Substitutions in a nanobody against a Staphylococcus aureus carbohydrate kinase

The target is an FGGY family carbohydrate kinase from Staphylococcus aureus, possibly just one domain of it. The site spans helices and loops, mixing aromatic and aliphatic side chains with polar and charged ones. All structures and binding effects described here are computed, not measured.

Target sequence: GRPIYHASVWQSRQTQSICHELKEQGHEETFRNKTGLLLDPYFAGTKVKWILDNVDGAREKAENGDLLFGTIDTWLVWKLSGGEAHITDYSDASRTLMYNIYDLQWDDELLDLLNVPKQLLPEVKESSEIYAHTK

Starting nanobody: QVQLQESGGGLVQPGGSLRLSCAASGSSYSILNGGWYRQVPGKERELVATIFSNDLTAFADSARGRFTISRGNAKNTVYLQMNNLKPEDTAVYYCWSEDEYHPGEETWGQGTQVTVSS

In silico complex, binder last:
Amino acid sequence: GRPIYHASVWQSRQTQSICHELKEQGHEETFRNKTGLLLDPYFAGTKVKWILDNVDGAREKAENGDLLFGTIDTWLVWKLSGGEAHITDYSDASRTLMYNIYDLQWDDELLDLLNVPKQLLPEVKESSEIYAHTK
Amino acid sequence: QVQLQESGGGLVQPGGSLRLSCAASGSSYSILNGGWYRQVPGKERELVATIFSNDLTAFADSARGRFTISRGNAKNTVYLQMNNLKPEDTAVYYCWSEDEYHPGEETWGQGTQVTVSS
Repeated sequence: GRPIYHASVWQSRQTQSICHELKEQGHEETFRNKTGLLLDPYFAGTKVKWILDNVDGAREKAENGDLLFGTIDTWLVWKLSGGEAHITDYSDASRTLMYNIYDLQWDDELLDLLNVPKQLLPEVKESSEIYAHTK
Repeated sequence: QVQLQESGGGLVQPGGSLRLSCAASGSSYSILNGGWYRQVPGKERELVATIFSNDLTAFADSARGRFTISRGNAKNTVYLQMNNLKPEDTAVYYCWSEDEYHPGEETWGQGTQVTVSS
């Protein structure tokens, strides 16, 4: 089965550095306009980038479909479904720095800026649909 | 009440080794993600090593190649093996973890002192 990273590591100088680099490159308004969020190490997008940049083999596994990312709800559903469902809801997706809250989809420009392969990301569903997958 | 207990710190000469242990108290605690940070007085805590839920590991550049991180046979224990220690490694080392059954809730230990002096 595919492993799921729970992106919950909440403090790292390295993810602060990612935020600073993106700000110095002039990208903060792009992220704010698409997500409504400021660049902050709290949000999962910078943690995913850090993992892919710093964990040996992680990027290759993500690009091959052998590594998946999830929010807390994604991870719980993955475990309860026996690996059949890789999903999150709109509320959790909106807090990742990778989701366009106006187009309601993972944003290709944000993913490119973070160098995150789209196949690593869960499908985004309504919360009621997520509960149906756990039955 | 869950607490993380670090052990294995101490005084060591440059080039030496120490093994830090982190054990969670509590009958049902199972470490999902865990790791080690360190702090020198007057500086911010810095990441040293992380072990993730799928047992992949990551290290700060300063630790890469010298340190390894692993889980114990019990799901409530994480180890940091520190080899070829340098004076720059002198710090208080803090264990942190997330419980498998309460994801998103991190717990920190009280810290253990590592001193590397010639």

Numbering runs sequentially along each chain, not by an antibody scheme. Initially, binder Leu32, Glu100 and Pro103 gather around target Trp75, while binder Phe52 and Leu56 rest against target Val55. Each mutant is compared with the current lead, the best design so far, beginning with this nanobody. Substitutions are always in the binder.

1. Arginine in place of both Asn33 and Ser53, with lysine in place of Pro103, is predicted to weaken binding. In the current lead, Pro103 of CDR3 lies against target Ile72 and Trp75, a nonpolar patch that may suit a charge poorly. The mutant cannot be placed reliably, so its contacts are unknown.

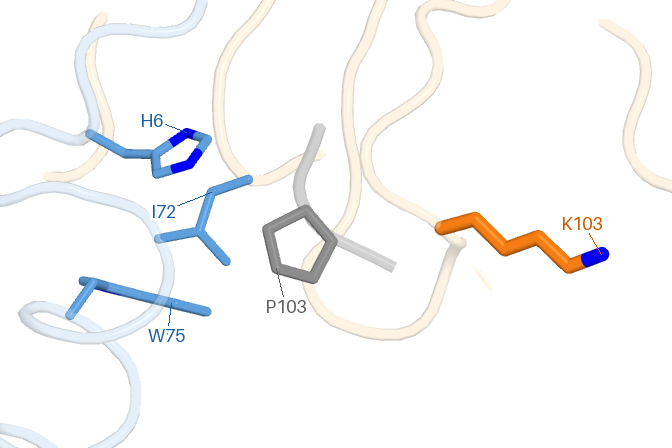
Lysine (orange) in place of Pro103 (gray), overlaid on the earlier pose, with target His6, Ile72 and Trp75 (blue). Dashes in these pictures mark polar contacts in a single prediction; some don't hold up in repeat predictions, and the text doesn't count them.

2. Methionine in place of Phe52, lysine in place of Thr57 and arginine in place of His102 give a predicted loss. Of the original residues, only Phe52 has substantial contacts, with target Ile51 and Val55. Without a dependable model of the mutant complex, the cause remains open.

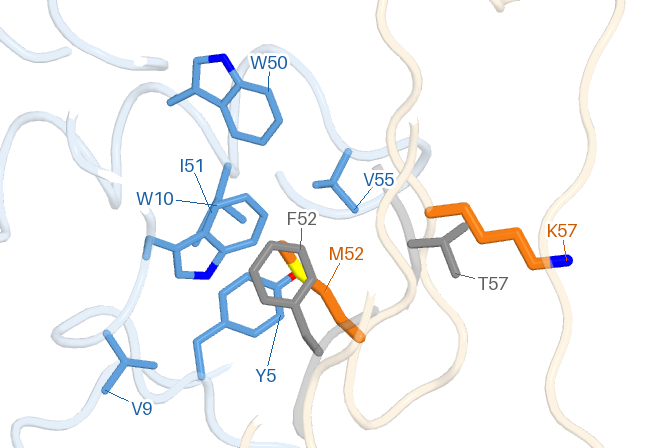
Methionine in place of Phe52 and lysine in place of Thr57, with target Tyr5, Ile51 and Val55.

3. With aspartate in place of Asn54, glutamine in place of Gly104 and aspartate in place of Glu106, predicted binding is weaker. The original residues only graze target Leu67, Ile72 and Trp10, respectively, and the mutant's placement is uncertain, so contacts do not explain the result.

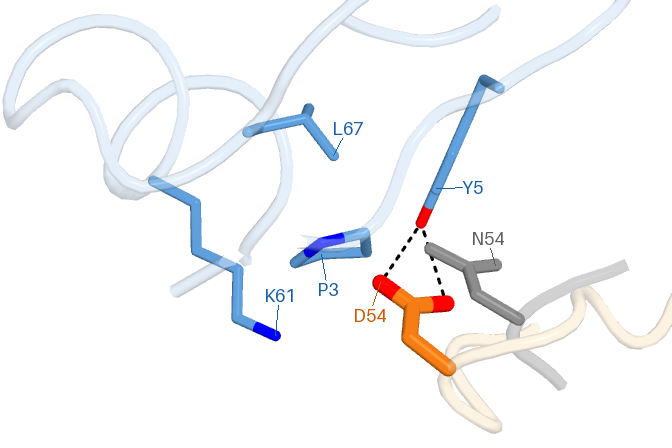
Aspartate in place of binder Asn54, with target Pro3, Tyr5, Lys61 and Leu67.

4. Isoleucine in place of Phe52, threonine in place of Pro103 and asparagine in place of Gly104 are together predicted to be about neutral. Ile52 meets target Tyr5 instead of Ile51 and Val55. Thr103 keeps target Ile72 but gives up Trp75, and binder Ala58 leaves target Trp50. The new packing may offset these losses. The starting nanobody remains the current lead.

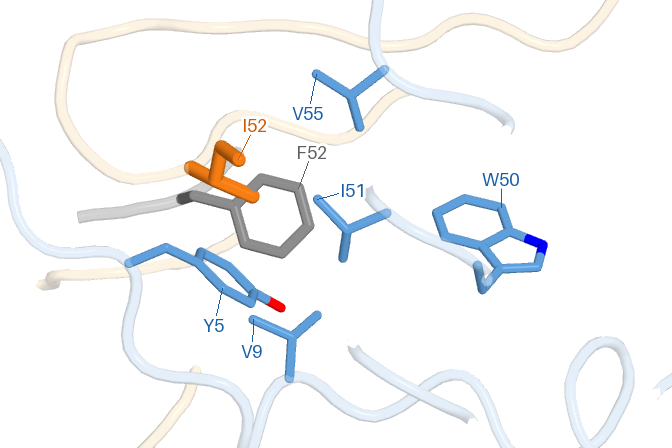
Isoleucine in place of Phe52, with target Tyr5, Ile51 and Val55.

5. Aspartate in place of Asn54, glycine in place of Leu56 and lysine in place of Thr57 bring a large predicted gain. Where asparagine had little contact, Asp54 in CDR2 packs against target Pro3 and Tyr5, hydrogen-bonds to that tyrosine and forms a salt bridge with target Lys61. Gly56 gives up leucine's packing on target Val55, while Lys57 gains a backbone-to-backbone hydrogen bond with target Asp56. Binder Thr50 also reaches target Trp10. Asp54 and Lys57 each appeared in an unsuccessful mutant, so context seems to matter: perhaps the small, flexible glycine lets the loop settle closer. All three substitutions are carried forward.

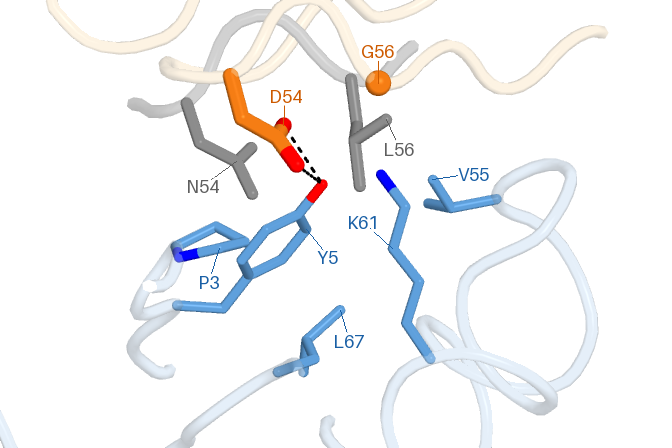
Aspartate in place of binder Asn54 and glycine in place of Leu56, with target Pro3, Tyr5, Val55 and Lys61.

6. Histidine in place of Asn33, tyrosine in place of Asp54 and leucine in place of Gly56 are predicted to weaken binding greatly. His33 meets target Tyr5 and Leu56 regains target Val55, but the neutral Tyr54 keeps none of aspartate's interactions. The nanobody shifts, and its Tyr37 and Thr50 lose target Trp10. Undoing the CDR2 arrangement is a likely cause.

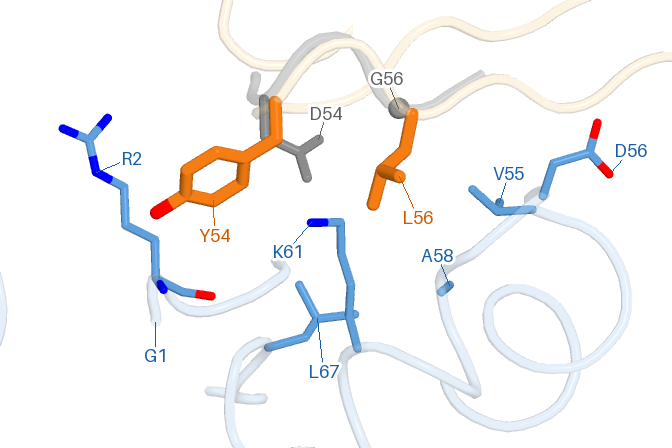
Tyrosine in place of Asp54 and leucine in place of Gly56, with target Arg2, Val55 and Lys61.

7. Serine in place of Thr50, threonine in place of Glu98 and isoleucine in place of Glu100 produce a large predicted loss. In the current lead, these positions respectively pack against target Trp10, hydrogen-bond to target Ser8 and pair with target Lys79. No reliable pose emerges, but shorter side chains may fail to reach, and isoleucine cannot form a salt bridge.

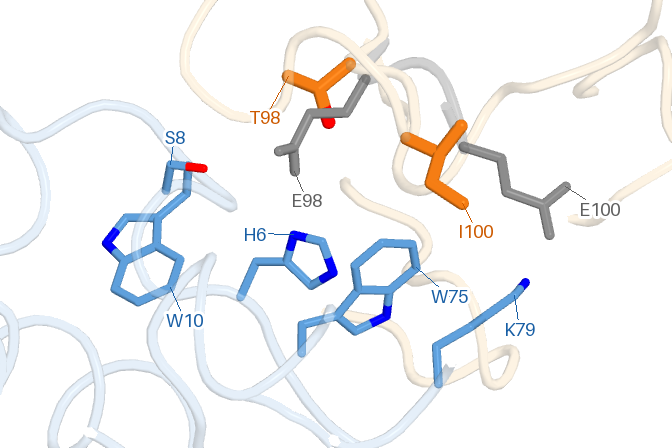
Isoleucine in place of Glu100 and threonine in place of Glu98, with target Ser8, Trp75 and Lys79.

8. With serine in place of Leu32, glutamine in place of Phe52 and leucine in place of Glu98, predicted binding is much weaker. In the current lead, Leu32 covers target Trp75, and Phe52 touches target Tyr5, Trp10 and Val55. Polar replacements probably match these surfaces poorly, and leucine's side chain cannot hydrogen-bond to target Ser8, though the mutant's position is unresolved.

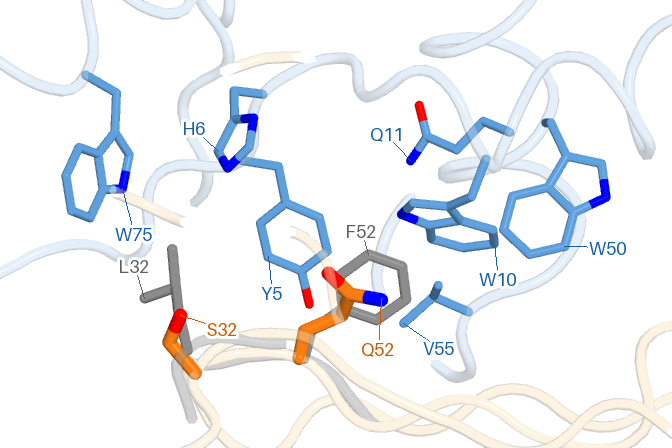
Glutamine in place of Phe52 and serine in place of Leu32, overlaid on the earlier pose, with target Tyr5, Trp10, Val55 and Trp75.

9. Glycine in place of Asp55, threonine in place of Lys57 and tyrosine in place of Pro103 are predicted to be strongly deleterious. Asp55 has no steady partner, whereas Lys57 bonds to the target backbone and Pro103 nestles against target Ile72, Trp75 and Leu76. Losing proline's rigid ring could reshape CDR3, but there is no trustworthy pose to show it.

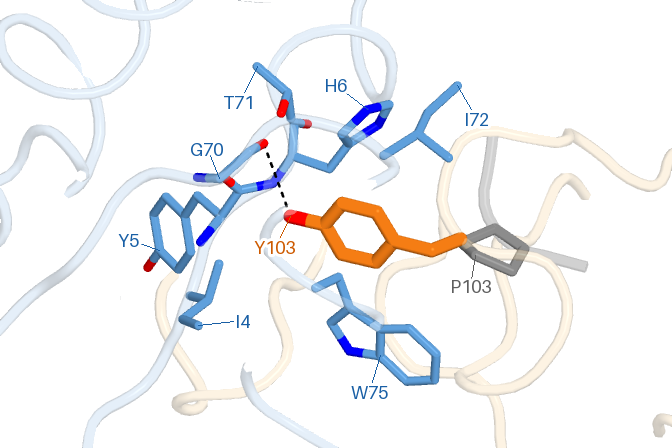
Tyrosine in place of Pro103, with target His6, Ile72 and Trp75.

10. Histidine in place of Ser30, methionine in place of Phe52 and aspartate in place of Tyr101 are predicted to strengthen binding. Met52 keeps phenylalanine's partners, target Tyr5, Trp10 and Val55. The other two positions have no steady contact before or after, and binder Tyr37 loses its packing against target Trp10. Flexible methionine may fit more comfortably, but the contacts do not explain the gain. This mutant becomes the current lead.

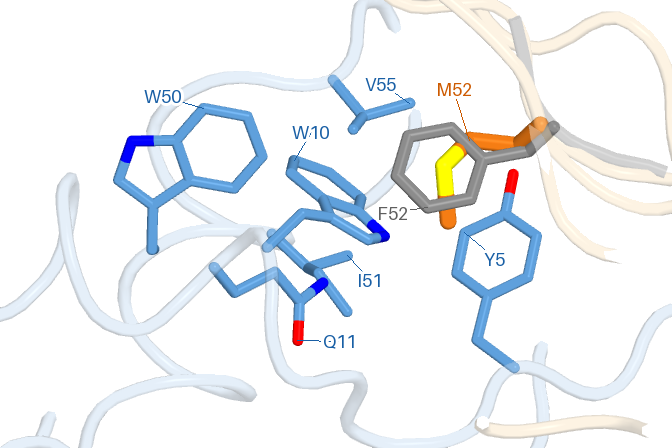
Methionine in place of Phe52, with target Tyr5, Trp10 and Val55.

11. Valine in place of Ala58, methionine in place of Phe59 and leucine in place of Glu106 give a large predicted loss. In the current lead, binder Ala58 sits against target Asn54 and Val55, while Glu106 lies along target Trp10 and hydrogen-bonds to its backbone. Valine may crowd its neighbors and leucine may forfeit that bond, although the mutant cannot be positioned with confidence.

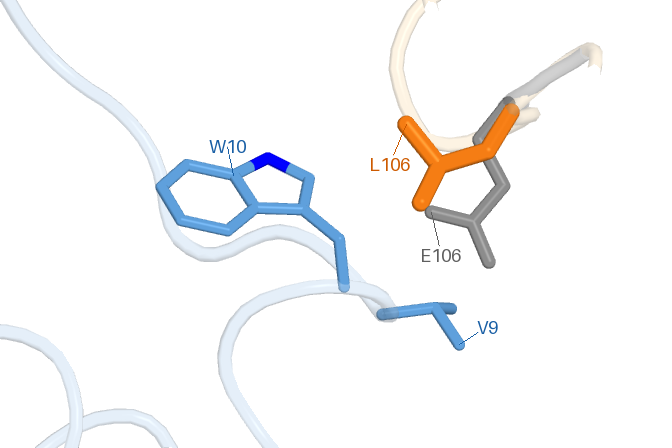
Leucine in place of Glu106, overlaid on the earlier pose, with target Val9 and Trp10.

12. With histidine in place of Asn33 and aspartate in place of both Thr50 and Ser53, predicted binding is far weaker. Asp53 gains a salt bridge with target Lys79, and His33 stays peripheral. However, binder positions 50 and 52 both lose target Trp10. A carboxylate may be costly to bury beside this aromatic surface, outweighing the new charge pair.

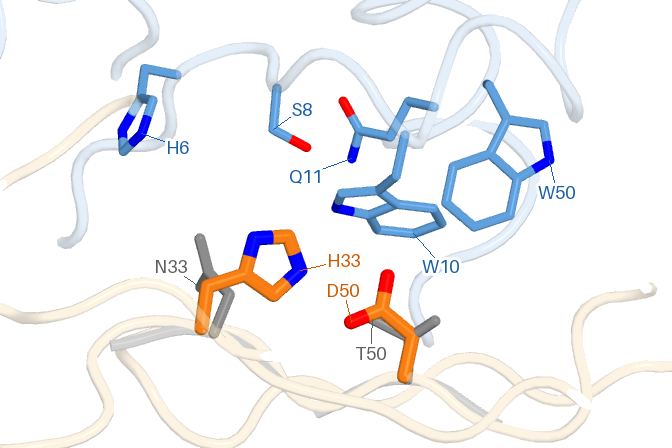
Aspartate in place of Thr50 and histidine in place of Asn33, with target Ser8, Trp10, Gln11 and Trp50.

13. Phenylalanine in place of both Asn33 and Gly104, with threonine in place of Trp96, is predicted to be deleterious. Both rings add packing, Phe33 around target Tyr5 and Trp10, and Phe104 around target His6, Ile72 and Trp75. Yet Thr96 loses tryptophan's contact with target Trp10, binder Tyr37 and Leu47 release target Gln14, and binder Arg64 loses its salt bridge with target Asp56. The added packing apparently fails to compensate.

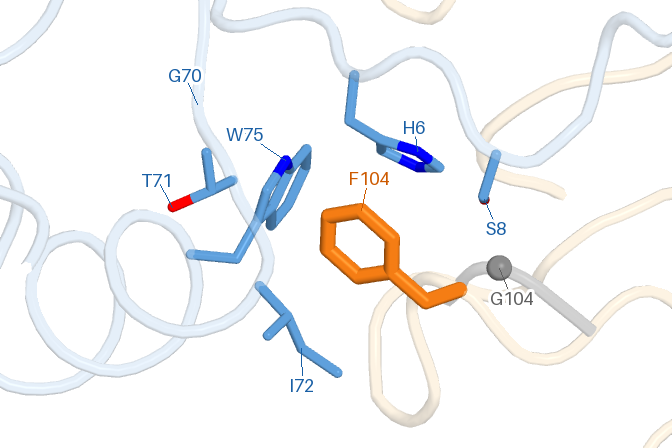
Phenylalanine in place of Gly104, with target His6, Ser8, Thr71, Ile72 and Trp75.

14. Aspartate in place of Thr50, glutamine in place of Asp54 and alanine in place of Pro103 are predicted to weaken binding sharply. Gln54 retains target Pro3 but loses Tyr5 and Lys61, as might follow from removing the charge. Ala103 trades target Ile72 and Trp75 for His6, while Asp50 still touches target Trp10. Binder Glu98 also loses its bond to target Ser8, so the damage may have several sources.

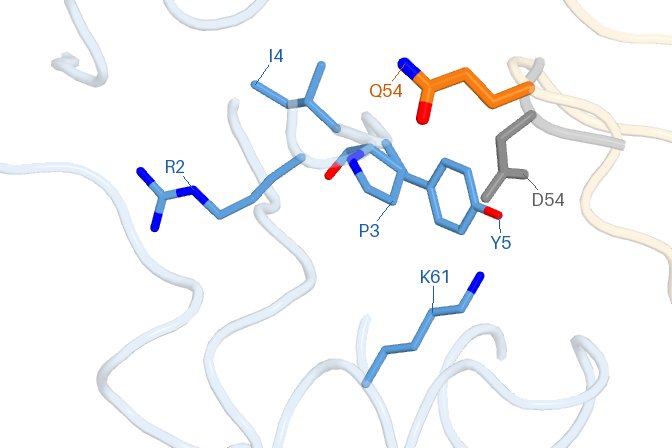
Glutamine in place of Asp54, with target Pro3, Tyr5 and Lys61.

15. Tyrosine in place of Leu32, threonine in place of Ser53 and glycine in place of Phe59 yield a predicted loss. Tyr32 stays against target Trp75, adding hydrogen bonds to it and to the backbone of target Ile4, and Thr53 reaches target Tyr5. Meanwhile, binder Met52 leaves target Trp10 and binder Arg64 parts from target Asp56, which may cost more than the new bonds provide.

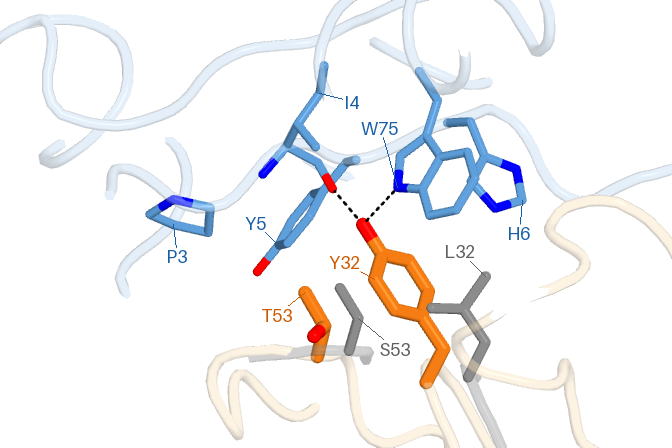
Tyrosine in place of Leu32 and threonine in place of Ser53, with target Ile4, Tyr5 and Trp75.

16. With phenylalanine in place of Met52, tyrosine in place of Asp54 and threonine in place of Lys57, predicted binding is much weaker. Phe52 exchanges target Trp10 for Ile51. Tyr54 lies against target Pro3, Val55 and Leu67 without aspartate's polar bonds, and Thr57 loses the backbone bond to target Asp56. Contacts with target Gln14 also disappear. Nonpolar packing seems a poor replacement for CDR2's polar links.

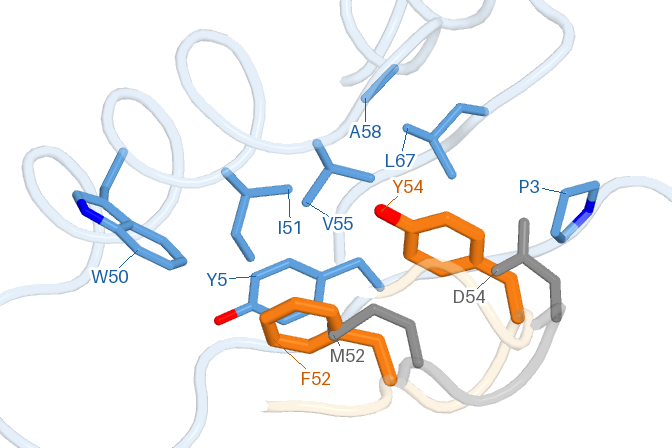
Tyrosine in place of Asp54 and phenylalanine in place of Met52, with target Pro3, Tyr5, Ile51, Val55 and Leu67.

The best design overall is mutant 10, which differs from the start at His30, Met52, Asp54, Gly56, Lys57 and Asp101. Its predicted binding is far stronger than the starting nanobody's, and its interface is modelled with moderate confidence.

Final nanobody: QVQLQESGGGLVQPGGSLRLSCAASGSSYHILNGGWYRQVPGKERELVATIMSDDGKAFADSARGRFTISRGNAKNTVYLQMNNLKPEDTAVYYCWSEDEDHPGEETWGQGTQVTVSS

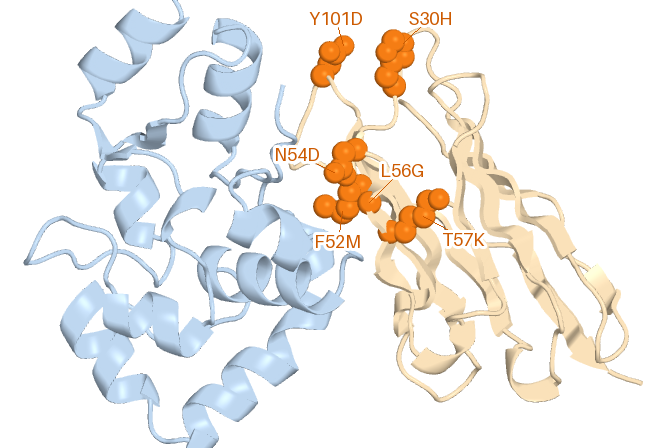
The final complex, with the target pale blue, the binder pale orange and side chains that differ from the start as orange spheres.

Because substitutions always come in groups, preferences at single positions are inferences. The predictions most clearly favor a CDR2 combining Asp54, which engages target Tyr5 and Lys61, with a small Gly56 and with Lys57, whose backbone meets target Asp56. Around target Trp10, they favor binder Trp96, an uncharged Thr50, a hydrophobic residue such as methionine at 52, and a hydrogen-bonding Glu106. Nonpolar Leu32 and Pro103 on the binder suit target Trp75, and binder Glu98 offers a polar partner to target Ser8. Framework Tyr37, Leu47 and Arg64 extend the interface to target Gln14 and Asp56.

The predictions disfavor mutants that remove the charge at binder position 54, introduce one at 50 or 103, or gain new contacts at the expense of established ones with target Trp10, Gln14 and Asp56.